The target is the archaeal large ribosomal subunit protein eL33.

Target sequence: MKGKVMNYRGGRRTQKTNQMIIAPEKSSSRDDASKLVGKKVEWTTPGGKKINGEVSRVHGGKGYIIARFEKGLPGQSLGTEVEIRD

Starting nanobody, numbered sequentially: EVQLVESGGGLVQPGGSLRLSCAASGFSLSDAMPGWFRQAPGQEREFVALIGQLGGVTDYSDSARGRFTISRDNAKNTVYLQMNSLKPEDTGVYFCAAEDLELDNDDGDFDYWGQGTQVTVSS

Structure prediction before any mutation:
């Protein structure tokens, strides 16, 4: 399943660069998002390297999630896709 | 006090276009993820579009994708929704909403809502 990286978690002063707000495809409700908690997430750099993470929680009522990654993602990750898998 | 004020709604024929504006006061849109929702009579409020902090990243409902464009102008503290190829099913009250990313509650719900602007698409 794919997801779009929407933003870093938190505002400019409170930003956590290893936690990302993600819009999963075909997730449109809190119930849809809750089924994704605990799944593995993978972001691929432009150079082909992979940064792994995990869905840690639901974010809001529109079907978004928070993913926690092993390390902070660069700004170029914004608007790109991640892979969400078991 | 925080306010979101929508404008630009109106009556338009099918196939027409409208541009909605949402002026924010009491907080900075540069610290927010704003979006648009709509509600037709007798229906639940539904998601239309959202734009990420500092622009560029967008999300659209299936019904909006390809026809609507969300954008923001942080200098004017305003978010826009350009609606093209309008259909009768787009009729409803359009609400501006924003998630304030600086709030520490971090539940992801929209913190601020406007009063809405009516859009009517009919022959």
């Amino acid at each position: 399943m794919k997801g779009k990286v929407m933003n870093y978690r938190g505002g400019r002063r409170t930003q956590k660069t290893n936690q990302m707000i993600i819009a999963p495809e075909k997730s449109s409700s809190r119930d849809d998002a809750s089924k994704l908690v605990g799944k593995k997430v993978e972001w691929t750099t432009p150079g082909g390297k992979k940064i792994n993470g995990e869905v840690s929680r639901v974010h809001g009522g529109k079907g978004y999630i928070i993913a926690r990654f092993e390390k902070g993602l660069p700004g170029q990750s914004l608007g790109t896709e991640v892979e969400i898998r078991d | 006090e925080v306010q979101l004020v929508e404008s630009g709604g109106g009556l338009v024929q099918p196939g027409g276009s409208l541009r909605l504006s949402c002026a924010a006061s009491g907080f900075s849109l540069s610290d927010a993820m704003p979006g648009w929702f709509r509600q037709a009579p007798g229906q639940e409020r539904e998601f239309v579009a959202l734009i990420g902090q500092l622009g560029g990243v967008t999300d659209y409902s299936d019904s909006a994708r390809g026809r609507f464009t969300i954008s923001r102008d942080n200098a004017k503290n305003t978010v826009y929704l350009q609606m093209n190829s309008l259909k009768p099913e787009d009729t409803g009250v359009y609400f501006c909403a924003a998630e304030d990313l600086e709030l520490d509650n971090d539940d992801g719900d929209f913190d601020y809502w406007g009063q809405g602007t009516q859009v009517t698409v009919s022959s």

All structures and binding effects here are computed predictions rather than measurements.

## Mutant 1

Problem: Binder Asp59 touches target Met6 and Tyr64, hydrogen-bonds to Tyr64 and forms a salt bridge with Lys62. Binder Gly108 grazes target His59 and Gly60. What happens to binding with Asp59Ser plus Gly108Ser?

Solution: Predicted binding decreases sharply against the starting reference. No reliable pose emerges, so contacts cannot explain the loss or apportion blame.

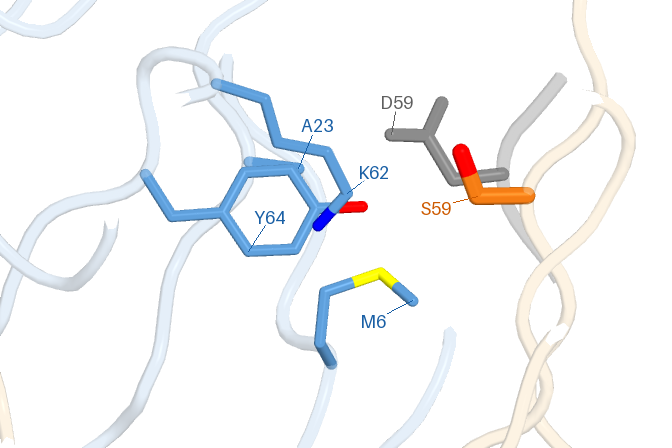
Asp59Ser, with the old side chain gray, the new one orange, and target Met6, Ala23, Lys62 and Tyr64 blue. Each close-up shows one of several predicted models, with close polar atoms joined by dashes; only those that persist from model to model count as bonds in the text.

## Mutant 2

Problem: Asp59Asn alone changes the partner of target Lys62. Which word describes the consequence?

Solution: Decline, in predicted binding. Asparagine still touches target Met6 and hydrogen-bonds to Tyr64, but forms no salt bridge, suggesting that the charge matters.

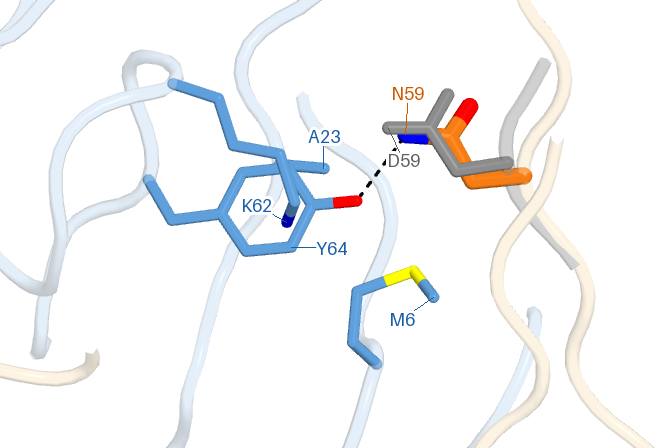
Asp59Asn beside target Met6, Lys62 and Tyr64.

## Mutant 3

Problem: Binder Gln53, in CDR2, hydrogen-bonds to target Asn7 through backbone and side chain. Does Gln53Ser make a better or worse binder?

Solution: A better one, as modelled, and the new reference. Serine keeps both bonds, while binder Asp31 and Leu101 gain contacts with target Arg12 and Gly10, respectively. The shorter side chain may let neighboring loops settle closer.

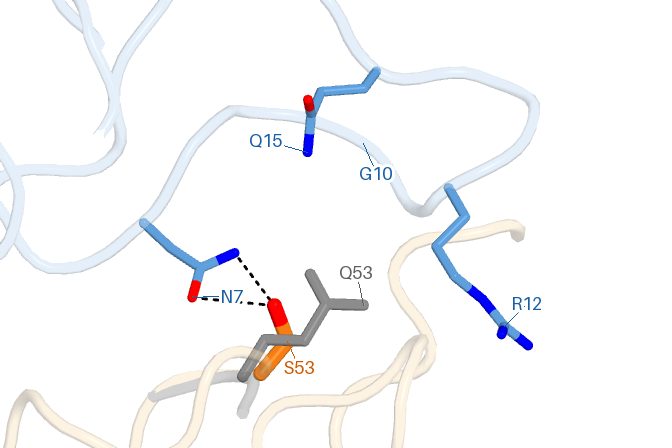
Gln53Ser beside target Asn7, Gly10 and Arg12.

## Mutant 4

Problem: Binder Leu101, in CDR3, rests on target Gly10, its backbone hydrogen-bonding to Gly11 and Thr14. How would affinity compare with Leu101Phe?

Solution: Predicted affinity is far lower. Phenylalanine adds packing against target Asn7, Gly11 and Ile21 but loses the Thr14 bond, and binder Met33 and Glu102 lose some contacts. The ring probably displaces its neighbors.

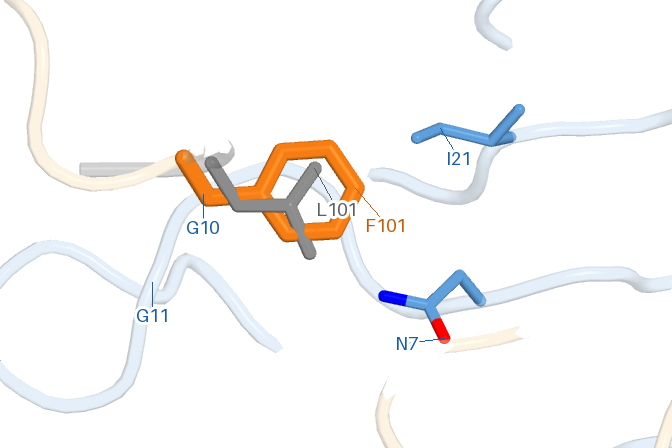
Leu101Phe beside target Asn7, Gly10, Gly11 and Ile21.

## Mutant 5

Problem: Binder Ser30, in CDR1, brushes target Arg12, and binder Leu54 lies against target Leu78. What do Ser30Ala and Leu54Val do to binding?

Solution: Predicted binding increases, and both join the reference. Ala30 packs against target Arg12, which gains a hydrogen bond from binder Ser28. Val54 retains target Leu78 and adds a backbone bond to Asn7. Smaller side chains may fit more closely, though neither mutation can be credited alone.

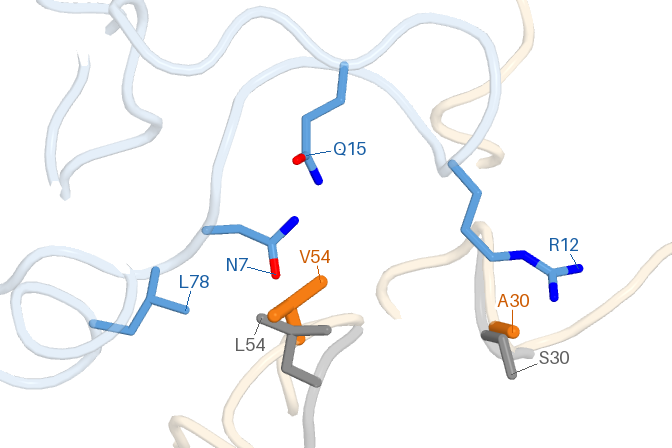
Ser30Ala and Leu54Val beside target Asn7, Arg12 and Leu78.

## Mutant 6

Problem: Binder Gly52 scarcely reaches target Met6 and Asn7. What effect does Gly52Ala have?

Solution: None, essentially, in the prediction, so the reference stands. Alanine meets target Asn7 and binder Asp59 gains packing against target Tyr64, but binder Glu102 loses a bond to the target's Thr14 backbone. These changes may cancel.

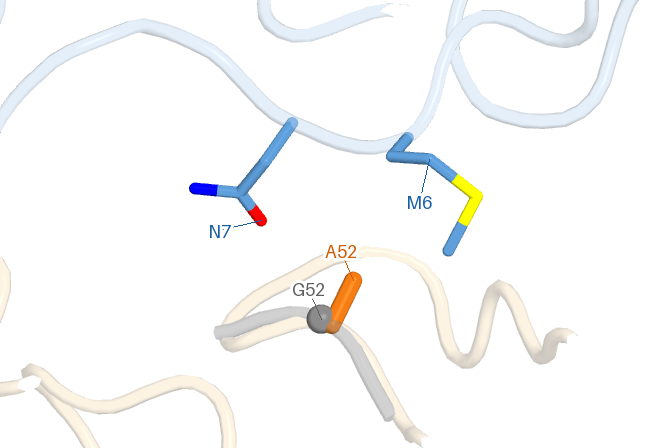
Gly52Ala beside target Met6 and Asn7.

## Mutant 7

Problem: Binder Asp59 engages target Met6, Lys62 and Tyr64. Is the binder better or worse with Asp59Phe?

Solution: Far worse, by prediction. The ring lies against target Lys4, Met6 and Ala23, which apparently cannot replace the lost salt bridge and hydrogen bond.

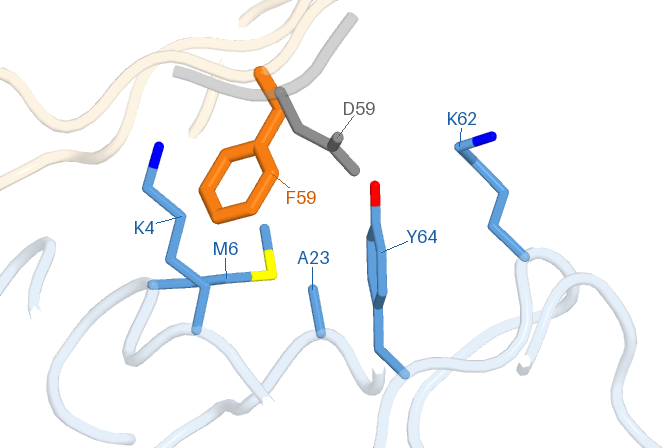
Asp59Phe beside target Lys4, Met6, Ala23, Lys62 and Tyr64.

## Mutant 8

Problem: Imagine Asp59Tyr instead, placing a hydroxyl-bearing ring at that same site. How would affinity compare with the reference?

Solution: Computed affinity is much lower. Tyrosine touches target Met6 and Tyr64 without making either polar link, and binder Ser28 and Val57 lose contacts. A hydroxyl seems no substitute for the compact carboxylate.

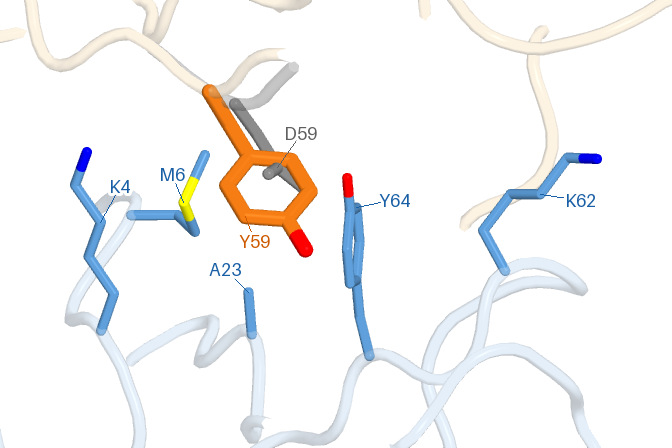
Asp59Tyr beside target Met6, Lys62 and Tyr64.

## Mutant 9

Problem: Binder Asp31 holds target Arg12 through packing, a salt bridge and a hydrogen bond. Binder Val54 contacts target Asn7 and Leu78. What happens with Asp31Asn plus Val54Leu?

Solution: Predicted binding decreases. Asn31 only skims target Arg12, which also loses binder Ser28 and Ala30. Leu54 keeps target Leu78 but drops the Asn7 bond. Either mutation could contribute.

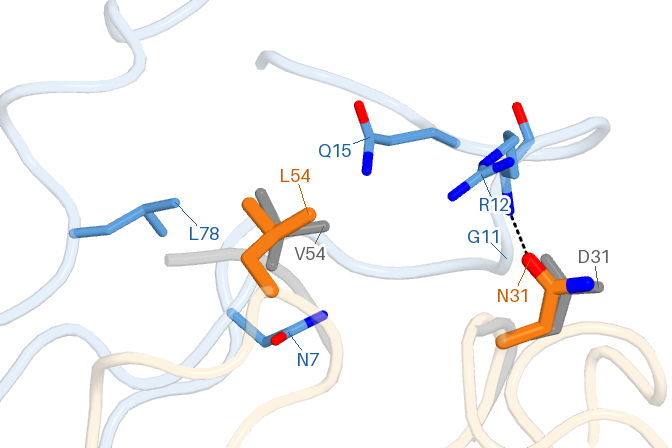
Asp31Asn and Val54Leu beside target Asn7, Arg12 and Leu78.

## Mutant 10

Problem: Binder Leu50 sits against target Tyr64. Which word sums up Leu50Ile?

Solution: Improvement, as computed, and this mutant becomes the reference. Isoleucine keeps that contact, while binder Met33 now reaches target Met6. Branching nearer the backbone may help this hydrophobic patch fit together.

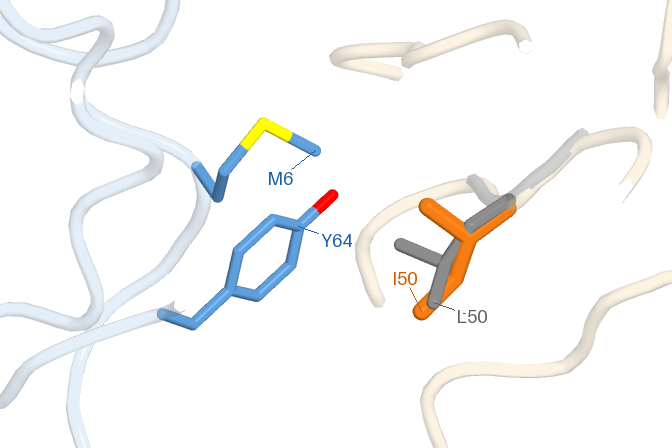
Leu50Ile beside target Met6 and Tyr64.

## Mutant 11

Problem: Binder Asp31 still pairs with target Arg12. Does Asp31Asn alone give a better or worse binder?

Solution: A worse one, in the model. Asparagine keeps the hydrogen bond to the Arg12 backbone but loses the salt bridge and packing, and binder Ala30 and Glu102 shed contacts. The charge probably helps anchor this target loop.

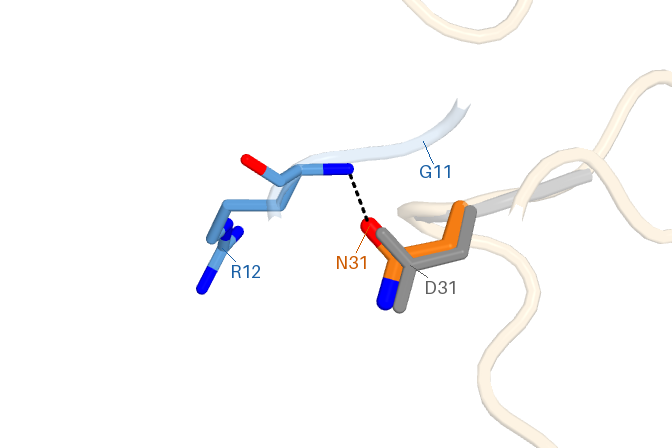
Asp31Asn beside target Gly11 and Arg12.

## Mutant 12

Problem: Binder Leu101 covers target Gly10 and shares a backbone hydrogen bond with Gly11. How would a Leu101Arg version compare in affinity?

Solution: Expected affinity is far lower. The backbone bond survives, but the Gly10 packing goes, along with contacts from binder Ala30, Asp31 and Met33. A long, positive side chain likely suits this arginine-rich target loop poorly.

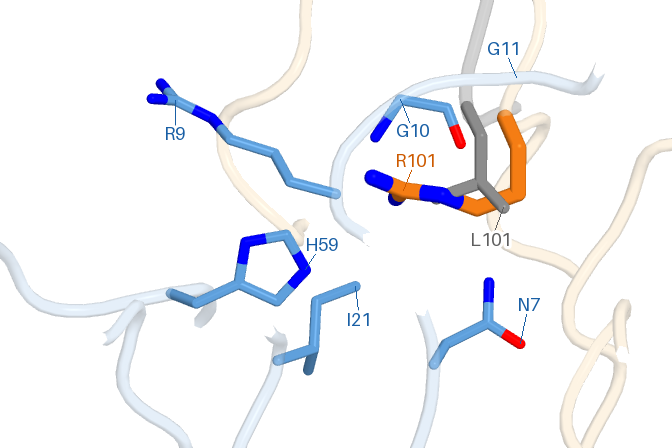
Leu101Arg beside target Arg9, Gly10 and Gly11.

## Mutant 13

Problem: Binder Glu99, in CDR3, touches and hydrogen-bonds to target His59. What happens to binding with Glu99Thr?

Solution: Modelled binding decreases. Threonine makes no lasting target contact, probably being too short, and binder Asp106 loses its salt bridge with target Arg9.

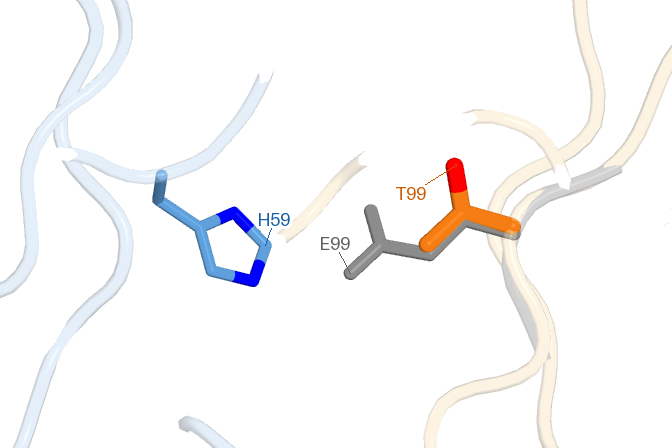
Glu99Thr beside target His59.

## Mutant 14

Problem: Binder Ser53 and Val54 both hydrogen-bond to target Asn7, and Val54 touches target Leu78. Briefly, what follows from Ser53Val plus Val54Ile?

Solution: A steep predicted decline. Both backbone bonds persist and Ile54 also reaches target Tyr8, but Val53 trades the side-chain hydrogen bond for packing. Lost polarity or added bulk may be responsible; neither mutation is tested alone.

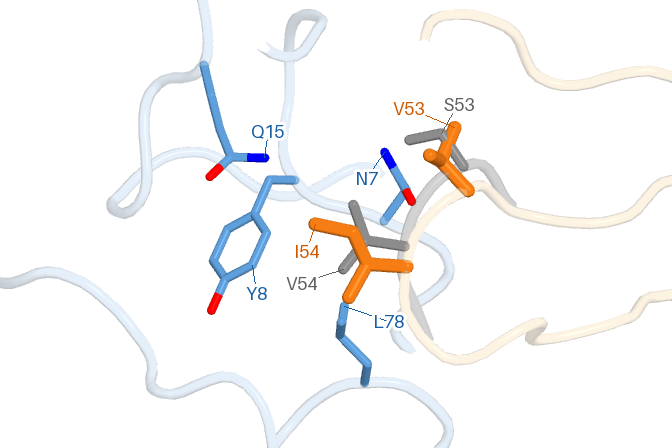
Ser53Val and Val54Ile beside target Asn7, Tyr8 and Leu78.

## Mutant 15

Problem: Binder Asp59 contacts target Met6, Lys62 and Tyr64. Does the small, polar replacement Asp59Thr leave the binder better or worse?

Solution: Worse, as predicted. Threonine retains only Met6, and binder Ile50 slips off target Tyr64. Binder Phe110 now touches target Lys62, apparently without making up for the missing polar links.

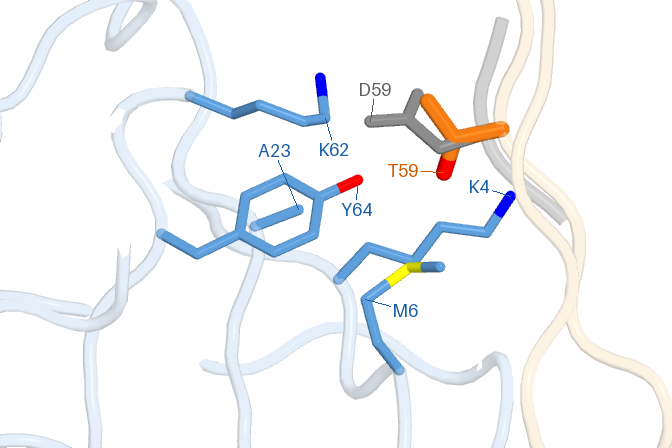
Asp59Thr beside target Met6, Lys62 and Tyr64.

## Mutant 16

Problem: Binder Asp31 pairs with target Arg12, and binder Ser53 hydrogen-bonds to target Asn7. Imagine Asp31Asn with Ser53Ala: how would affinity compare?

Solution: Predicted affinity is lower than the reference's. Asn31 nearly leaves Arg12, and Ala53 keeps only its backbone bond to Asn7. Asp31Asn is already unfavorable alone, so alanine's share is uncertain.

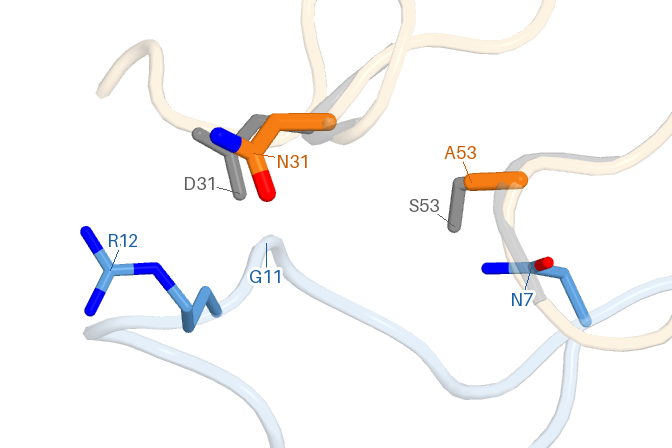
Asp31Asn and Ser53Ala beside target Asn7, Gly11 and Arg12.

## What the predictions favor

The best design carries Ser30Ala, Leu50Ile, Gln53Ser and Leu54Val. Its interface is confidently modelled, and its predicted binding is far better than at the start.

Final sequence: EVQLVESGGGLVQPGGSLRLSCAASGFSLADAMPGWFRQAPGQEREFVAIIGSVGGVTDYSDSARGRFTISRDNAKNTVYLQMNSLKPEDTGVYFCAAEDLELDNDDGDFDYWGQGTQVTVSS

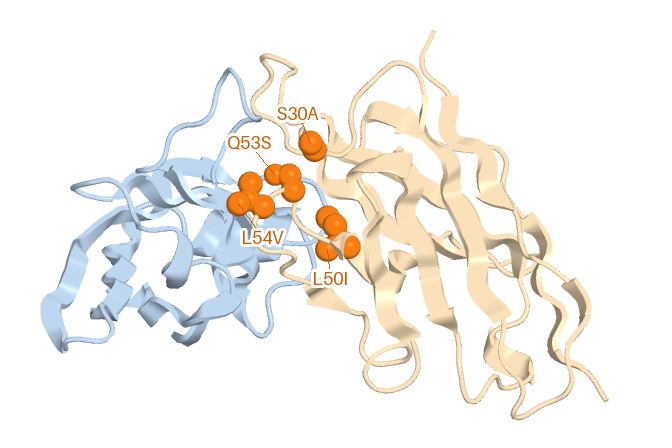
The final complex, with the target pale blue, the binder pale orange and the changed side chains as orange spheres.

The predictions favor acidic residues facing this basic target. The clearest cases are binder Asp59 against target Lys62 and Tyr64, and binder Asp31 against target Arg12, where even asparagine falls short. Binder Glu99 appears to supply the reach needed for target His59. Binder Glu102 bonds along the target's Gly11 to Thr14 backbone, and binder Asp106 and Asp109 pair with arginines, though these positions go untested.

Around these charges, the models prefer modest side chains on the binder: small, polar Ser53 at target Asn7, the combination of Ala30 and Val54, Ile50 at target Tyr64, and Leu101 at target Gly10. They disfavor neutralizing the tested acids, aromatic rings at binder positions 59 and 101, arginine at 101, and enlarging 53 and 54 together with branched hydrophobic residues.